The binder covers a largely polar surface of an SMI1/KNR4 family protein from an uncultured Treponema species, where short strands and the loops around them present acidic side chains, serines, asparagines and a few isoleucines. Every structure and binding outcome here comes from computation, and none from experiment.

Target sequence: MDYLNKAFEFIRETDSADFEGEKSEELIVKAETYLGLAFPDEYKNFLREFGCGDLNGIEIFGLINDKFESNSIPDAIAITSKERRDSNLNTNFLLIANSSEYYYALDLRKGSEFKVPVVEIIPSEKISEYPIAANSFGEFLCKQFDIL

Starting binder: MTFQEEFERARFELQRLARLAKSDPERYKREYEEQYEYYKELRAIRRLMWENGISPDVPVAVFEALRALARQ

In silico complex, binder last:
Amino acid sequence: MDYLNKAFEFIRETDSADFEGEKSEELIVKAETYLGLAFPDEYKNFLREFGCGDLNGIEIFGLINDKFESNSIPDAIAITSKERRDSNLNTNFLLIANSSEYYYALDLRKGSEFKVPVVEIIPSEKISEYPIAANSFGEFLCKQFDIL
Amino acid sequence: MTFQEEFERARFELQRLARLAKSDPERYKREYEEQYEYYKELRAIRRLMWENGISPDVPVAVFEALRALARQ
Repeated sequence: MDYLNKAFEFIRETDSADFEGEKSEELIVKAETYLGLAFPDEYKNFLREFGCGDLNGIEIFGLINDKFESNSIPDAIAITSKERRDSNLNTNFLLIANSSEYYYALDLRKGSEFKVPVVEIIPSEKISEYPIAANSFGEFLCKQFDIL
Repeated sequence: MTFQEEFERARFELQRLARLAKSDPERYKREYEEQYEYYKELRAIRRLMWENGISPDVPVAVFEALRALARQ
């Protein structure tokens, strides 16, 4: 099952989808350099086509432009950097969404090879095992959109 | 009640209405569209709060003032 493609088709077909739009490879490389993280391919494909945005109150963090920490939510670089400073967020996590109780994050502690799990994280809590929300970014989007 | 609490309430209500409007648009489409516009207003307020260093834990009276400014 290609969850990423299914999620992308759903975004394209949803009238209320409100996404920034395409982001350049140059901007993505700047973002990776800024955070010191290599992003997984599925998340980069999302950035390339959609950037960041909201679908019926389901907001996915990503990229706006190269102003990063001068941008507001939902700039993923701004939010991740803020939590690194304010809550000592482990630098191997990239924040990609939130709920009322926690963030969803790409867990990059083992690198960005192939598929990276999405976990539930409260940045100030120091634990070794985080609840897994999804086994990949594509699966995460499908769960959030309720289209599995 | 804080801005963060109202934002989350509005977000969940939008999700609820989106599902209802999909299955019964004659009954729910107008309510869904109104909630969608309200949610977009709250997102604009959140953006202003972020830009000005204002905590989302502010009381309702504060966010109502920001809402009025966002409409200008």

The minibinder meets this surface with two helices. The first lies over target N56 and G57. The second runs from target S16, past the acidic D18, D54 and E59, to the loop containing S72 and I73. Each design is compared with the baseline, the best binder so far.

## Design 1: Charges on both helices

With E8R, Q15D and R46E, the binder is predicted to hold the target far less firmly. No reliable pose emerges. Binder R46 pairs with target E59 in the baseline, so a glutamate there plausibly turns attraction into repulsion, though the other mutations may share the blame.

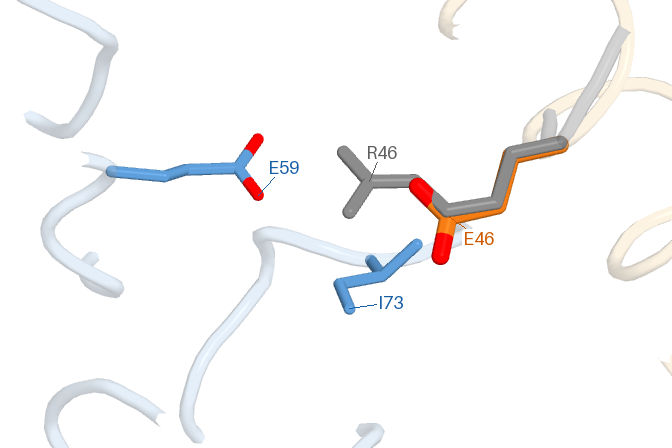
R46E near target E59 and I73, overlaid on the earlier pose, with the old side chain gray, the new one orange and target residues blue. Throughout, dashed lines are the polar contacts of just the one model drawn; the text goes by what most predictions agree on, which may be fewer bonds.

## Design 2: Positions 15, 36 and 47

Given Q15G, Y36E and R47Y, predicted binding drops. Binder Y36 rests against target S16 and hydrogen-bonds to its backbone, whereas glutamate only grazes it and adds negative charge near target D18. Glycine may also loosen the first helix, and Y47 finds no lasting partner. These effects cannot be separated.

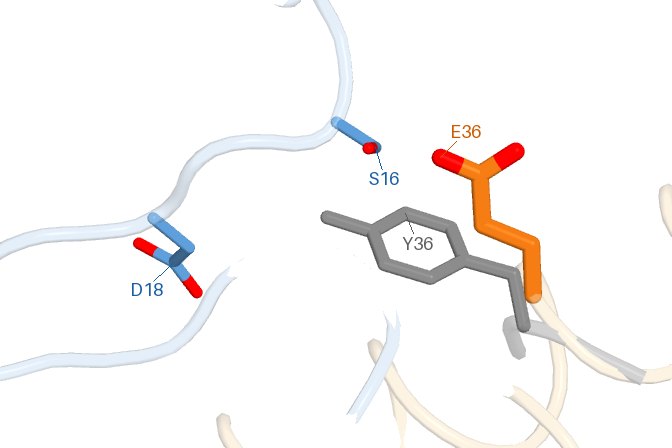
Y36E beside target S16 and D18.

## Design 3: The second helix's arginines

With R43Q, R46E and R47D applied, modelled binding is reduced. The salt bridges from binder R43 to target D18 and E59 vanish, as does that from R46 to E59. Binder K40 now pairs with target D18 and D54, apparently without making up for the lost positive charge.

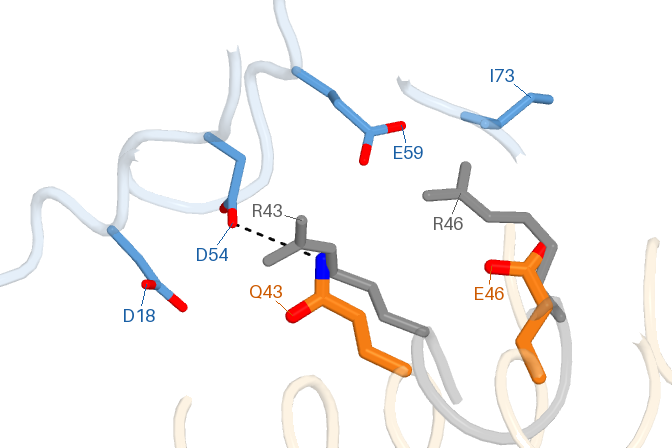
R43Q and R46E with target D18, D54, E59 and I73.

## Design 4: Positions 11, 43 and 47

If we introduce R11M, R43N and R47E, we see much looser predicted binding. The model cannot place the binder with confidence. The mutations remove R11, which lies against target G57, and the salt-bridging R43. Loss of charge complementarity is a likely, but untested, explanation.

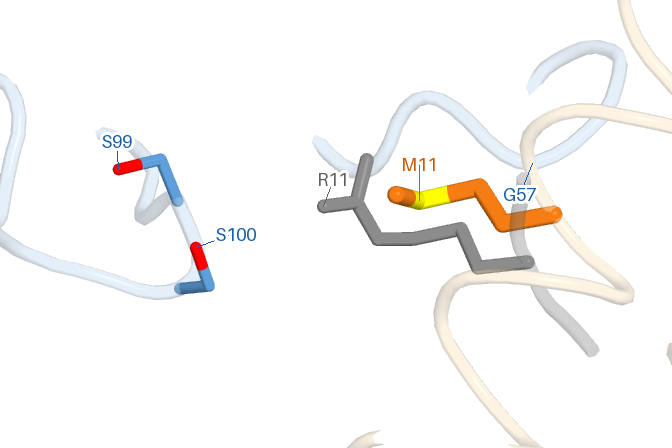
R11M with target G57, S99 and S100.

## Design 5: An aromatic ring on the first helix

Predicted binding after L14Y is better than that of the baseline. Leucine reaches target N56, while tyrosine covers both N56 and G57. Glycine leaves the backbone exposed, and a flat ring probably suits that surface. Binder Q15 also settles against G57, although some contacts elsewhere lapse. L14Y is carried forward.

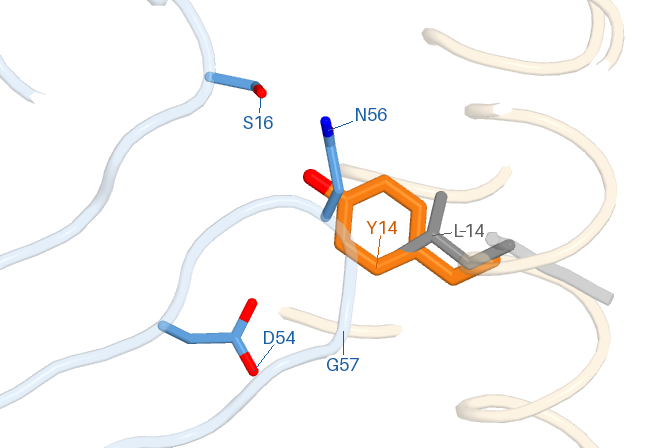
L14Y with target S16, D54, N56 and G57.

## Design 6: The third helix

With E64Q, the binder is expected to hold the target about as firmly. Neither side chain keeps contact with the target, so this charge seems to matter little. The baseline is unchanged.

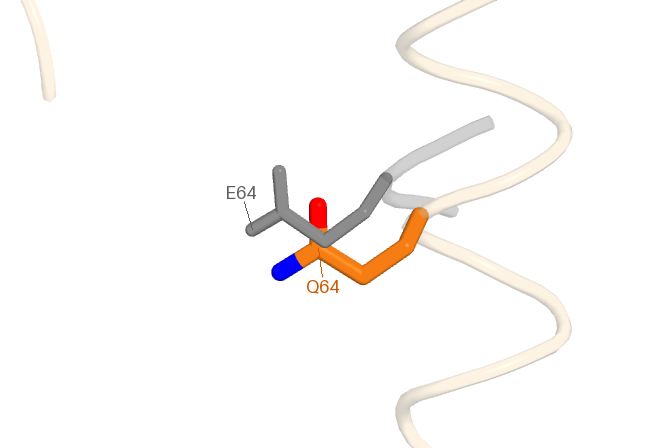
E64Q, with no target residue close enough to draw.

## Design 7: Along the second helix

Given Y39F, R43K and W50A, computed binding drops sharply. The pose shifts. Alanine gives up the tryptophan's contacts with target N71 and S72, and phenylalanine lacks the hydroxyl that bonds to target D54. Lysine pairs with target D18 and D54 instead of D18 and E59. This design alone cannot apportion the loss.

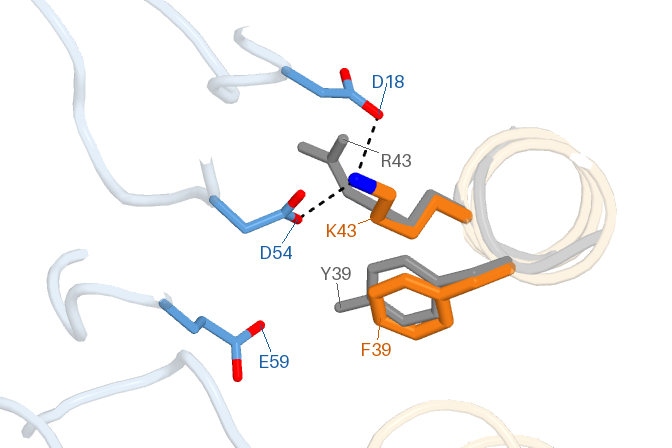
R43K and Y39F with target D18, D54 and E59, the old binder overlaid on the new pose.

## Design 8: Serine at position 46

With R46S applied, predicted binding is reduced. Arginine spans two kinds of surface, its charged tip meeting target E59 and its side chain lying against I73. Serine instead hydrogen-bonds to target S72 in a shifted pose, where binder R11 takes over E59 and I73 but leaves G57. Both length and charge appear useful at position 46.

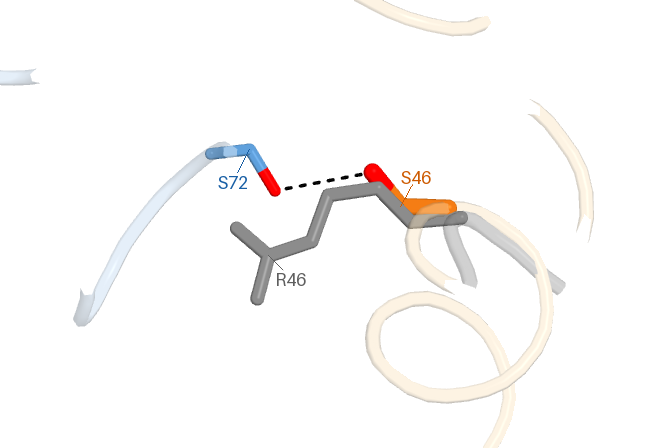
R46S beside target S72, the old binder overlaid on the new pose.

## Design 9: Positions 39, 61 and 64

If we introduce Y39F, A61S and E64Q, we see tighter predicted binding. Binder F39 stays against target D54 without the tyrosine's hydrogen bond, so that bond seems dispensable. S61 and Q64 lie away from the interface, and E64Q alone made little difference. The contacts do not explain the gain, and no single mutation can claim it. All three join the baseline.

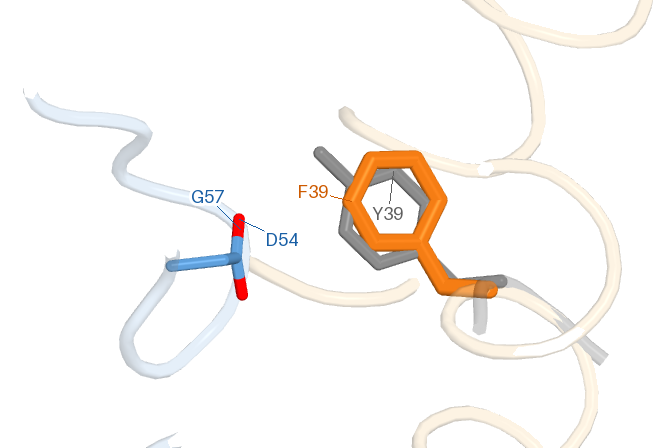
Y39F with target D54 and G57.

## Design 10: Positions 13, 50 and 54

Modelled binding after E13R, W50A and I54L is far worse than that of the baseline. Binder W50 now rests on target N71 and S72 and hydrogen-bonds to the backbone of S70 and N71; alanine does neither. Binder positions 13 and 54 make no lasting target contact before or after, which puts suspicion on W50A.

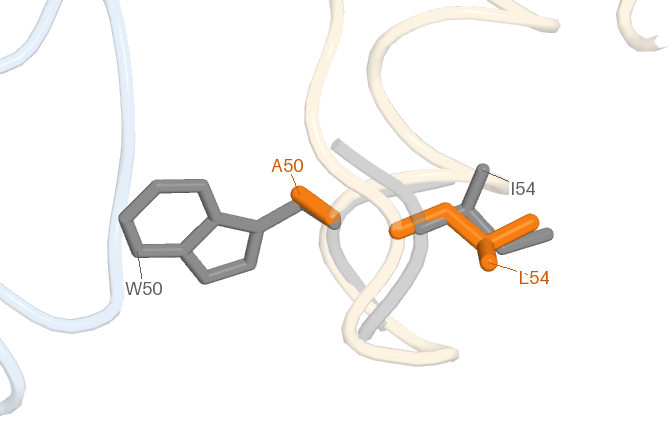
W50A and I54L, the old binder overlaid on the new pose, with no target residue close enough to draw.

## Design 11: Positions 15, 22 and 50

With Q15T, K22Y and W50N, the binder is predicted to hold the target far less firmly. Binder T15 still bonds to the target backbone, while Y22 loses the lysine's faint contact with target D146. N50 touches target I64 and N71 and bonds to the backbone of S72 and I73. Such polar contacts may be a poor substitute for a broad ring, though the other mutations could contribute.

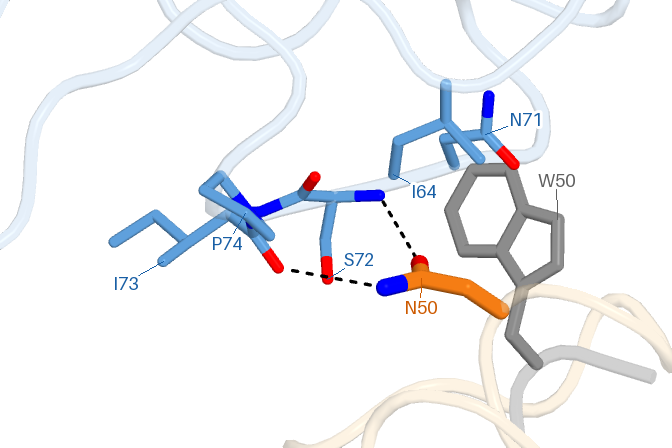
W50N with target I64, N71, S72, I73 and P74, the old binder overlaid on the new pose.

## Design 12: Positions 12, 36 and 40

Given F12I, Y36L and K40R, predicted binding stays about level. Leucine rests against target S16 as tyrosine does, and I12 gives up only a marginal contact with target S100. R40 adds a salt bridge to target D18 and a hydrogen bond to the S16 backbone, with no net benefit for the set. The baseline stands.

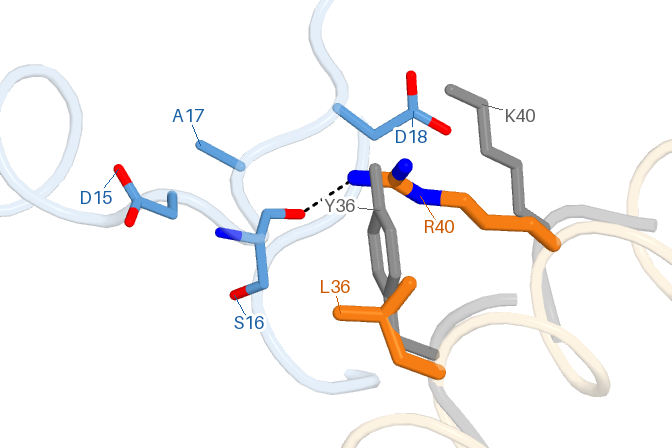
K40R and Y36L with target D15, S16, A17 and D18.

## Design 13: A binder loop

With D57E applied, binding is expected to be maintained. This binder loop position makes no lasting contact with either acid, so the extra methylene presumably has nothing to engage. The mutation is not kept.

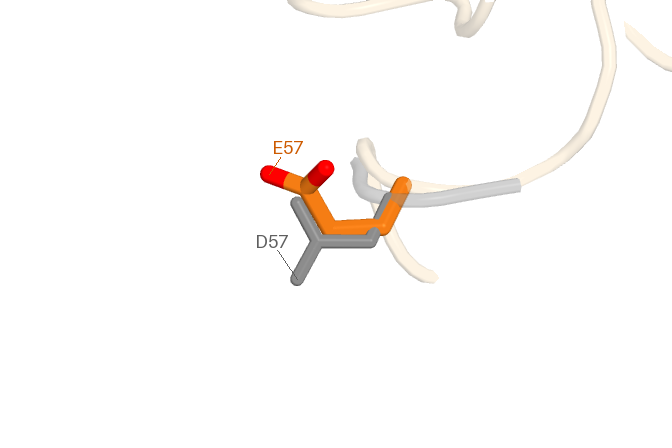
D57E, with no target residue close enough to draw.

## Design 14: Lysine at position 43

If we introduce R43K, we see essentially steady predicted binding. Lysine keeps the salt bridge to target D18 and trades E59 for D54. The clustered acids seem to accept either cation, making R43K an unlikely main cause of the loss in design 7. The baseline retains arginine.

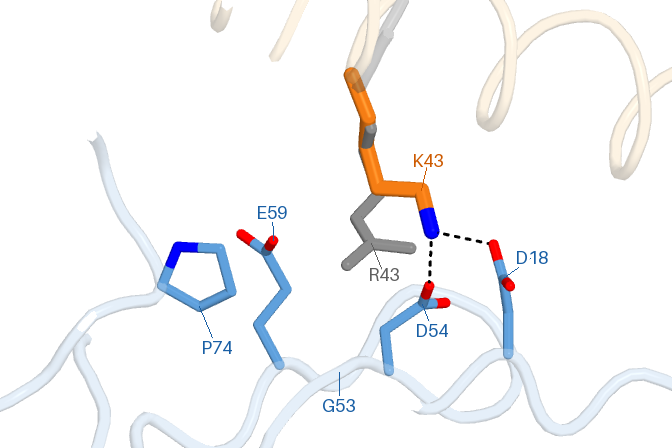
R43K with target D18, G53, D54, E59 and P74.

## Design 15: Alanine at position 50

Computed binding after W50A alone is far worse than that of the baseline. Position 50 loses its hold on target S70 to S72, the pose shifts, and even the distant binder Y32 loses contacts with target S16 and N56. The tryptophan appears to anchor the binder's placement, and its removal could account for the losses in designs 7 and 10.

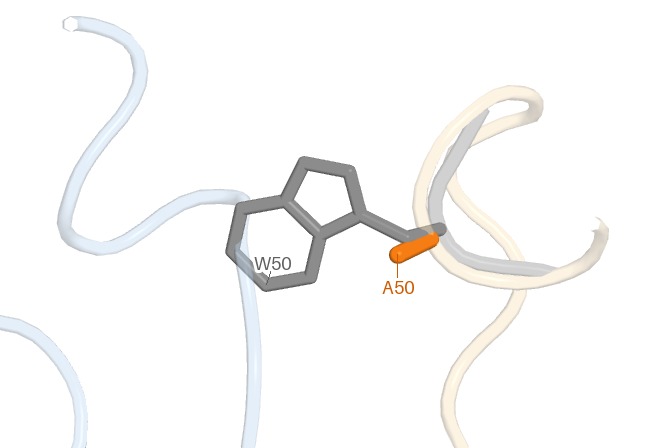
W50A, the old binder overlaid on the new pose, with no target residue close enough to draw.

## Design 16: Lysine at position 19

With R19K, the binder is predicted to hold the target about as firmly. Arginine has no lasting partner, and lysine merely brushes target D146, probably too lightly to matter. The mutation is not kept.

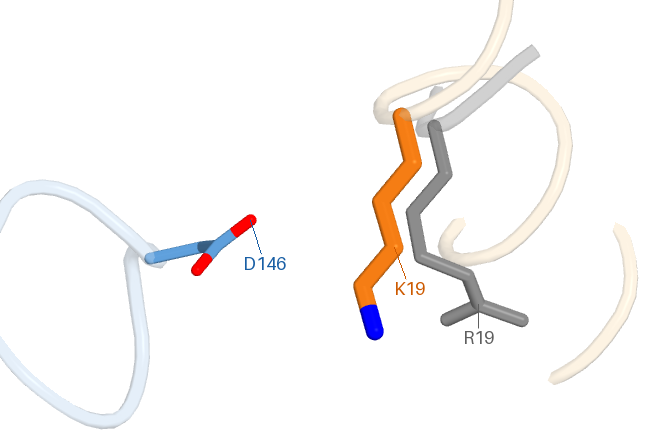
R19K near target D146.

## What the target asks of a binder

The best binder is design 9, carrying L14Y, Y39F, A61S and E64Q. Its interface is modelled with confidence, and its predicted binding is far better than that of the starting binder.

Final binder: MTFQEEFERARFEYQRLARLAKSDPERYKREYEEQYEYFKELRAIRRLMWENGISPDVPVSVFQALRALARQ

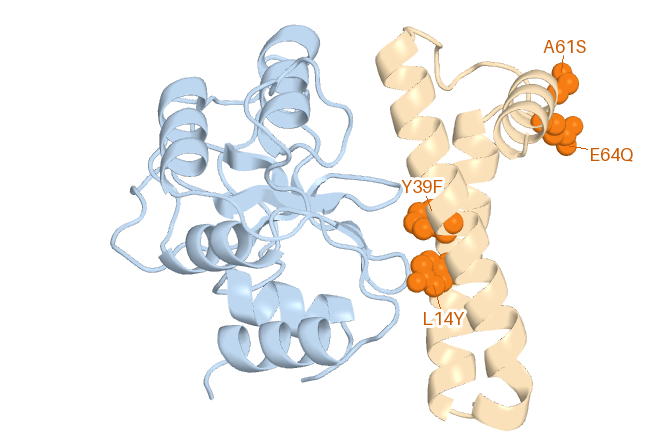
The final complex, target pale blue and binder pale orange, with side chains that differ from the start as orange spheres.

The predictions favor aromatic rings on either side of a positively charged middle. Binder W50 holds the target's S70 to S72 loop, and tyrosine at position 14 covers target N56 and G57 better than leucine. Between them, arginine or lysine at position 43 meets the acidic cluster, while R46 reaches target E59 and I73. Binder R47 pairs with target E20, and Q15 and Y32 hydrogen-bond around target G57, N56 and S16, though their individual worth is untested. Phenylalanine serves at position 39, and leucine appears tolerated at 36.

The predictions argue against shrinking W50 or R46 and, on the evidence of combined mutations, against removing positive charge from the second helix or adding acids to its binding face. Conservative changes at the rim or away from the interface offer little on their own.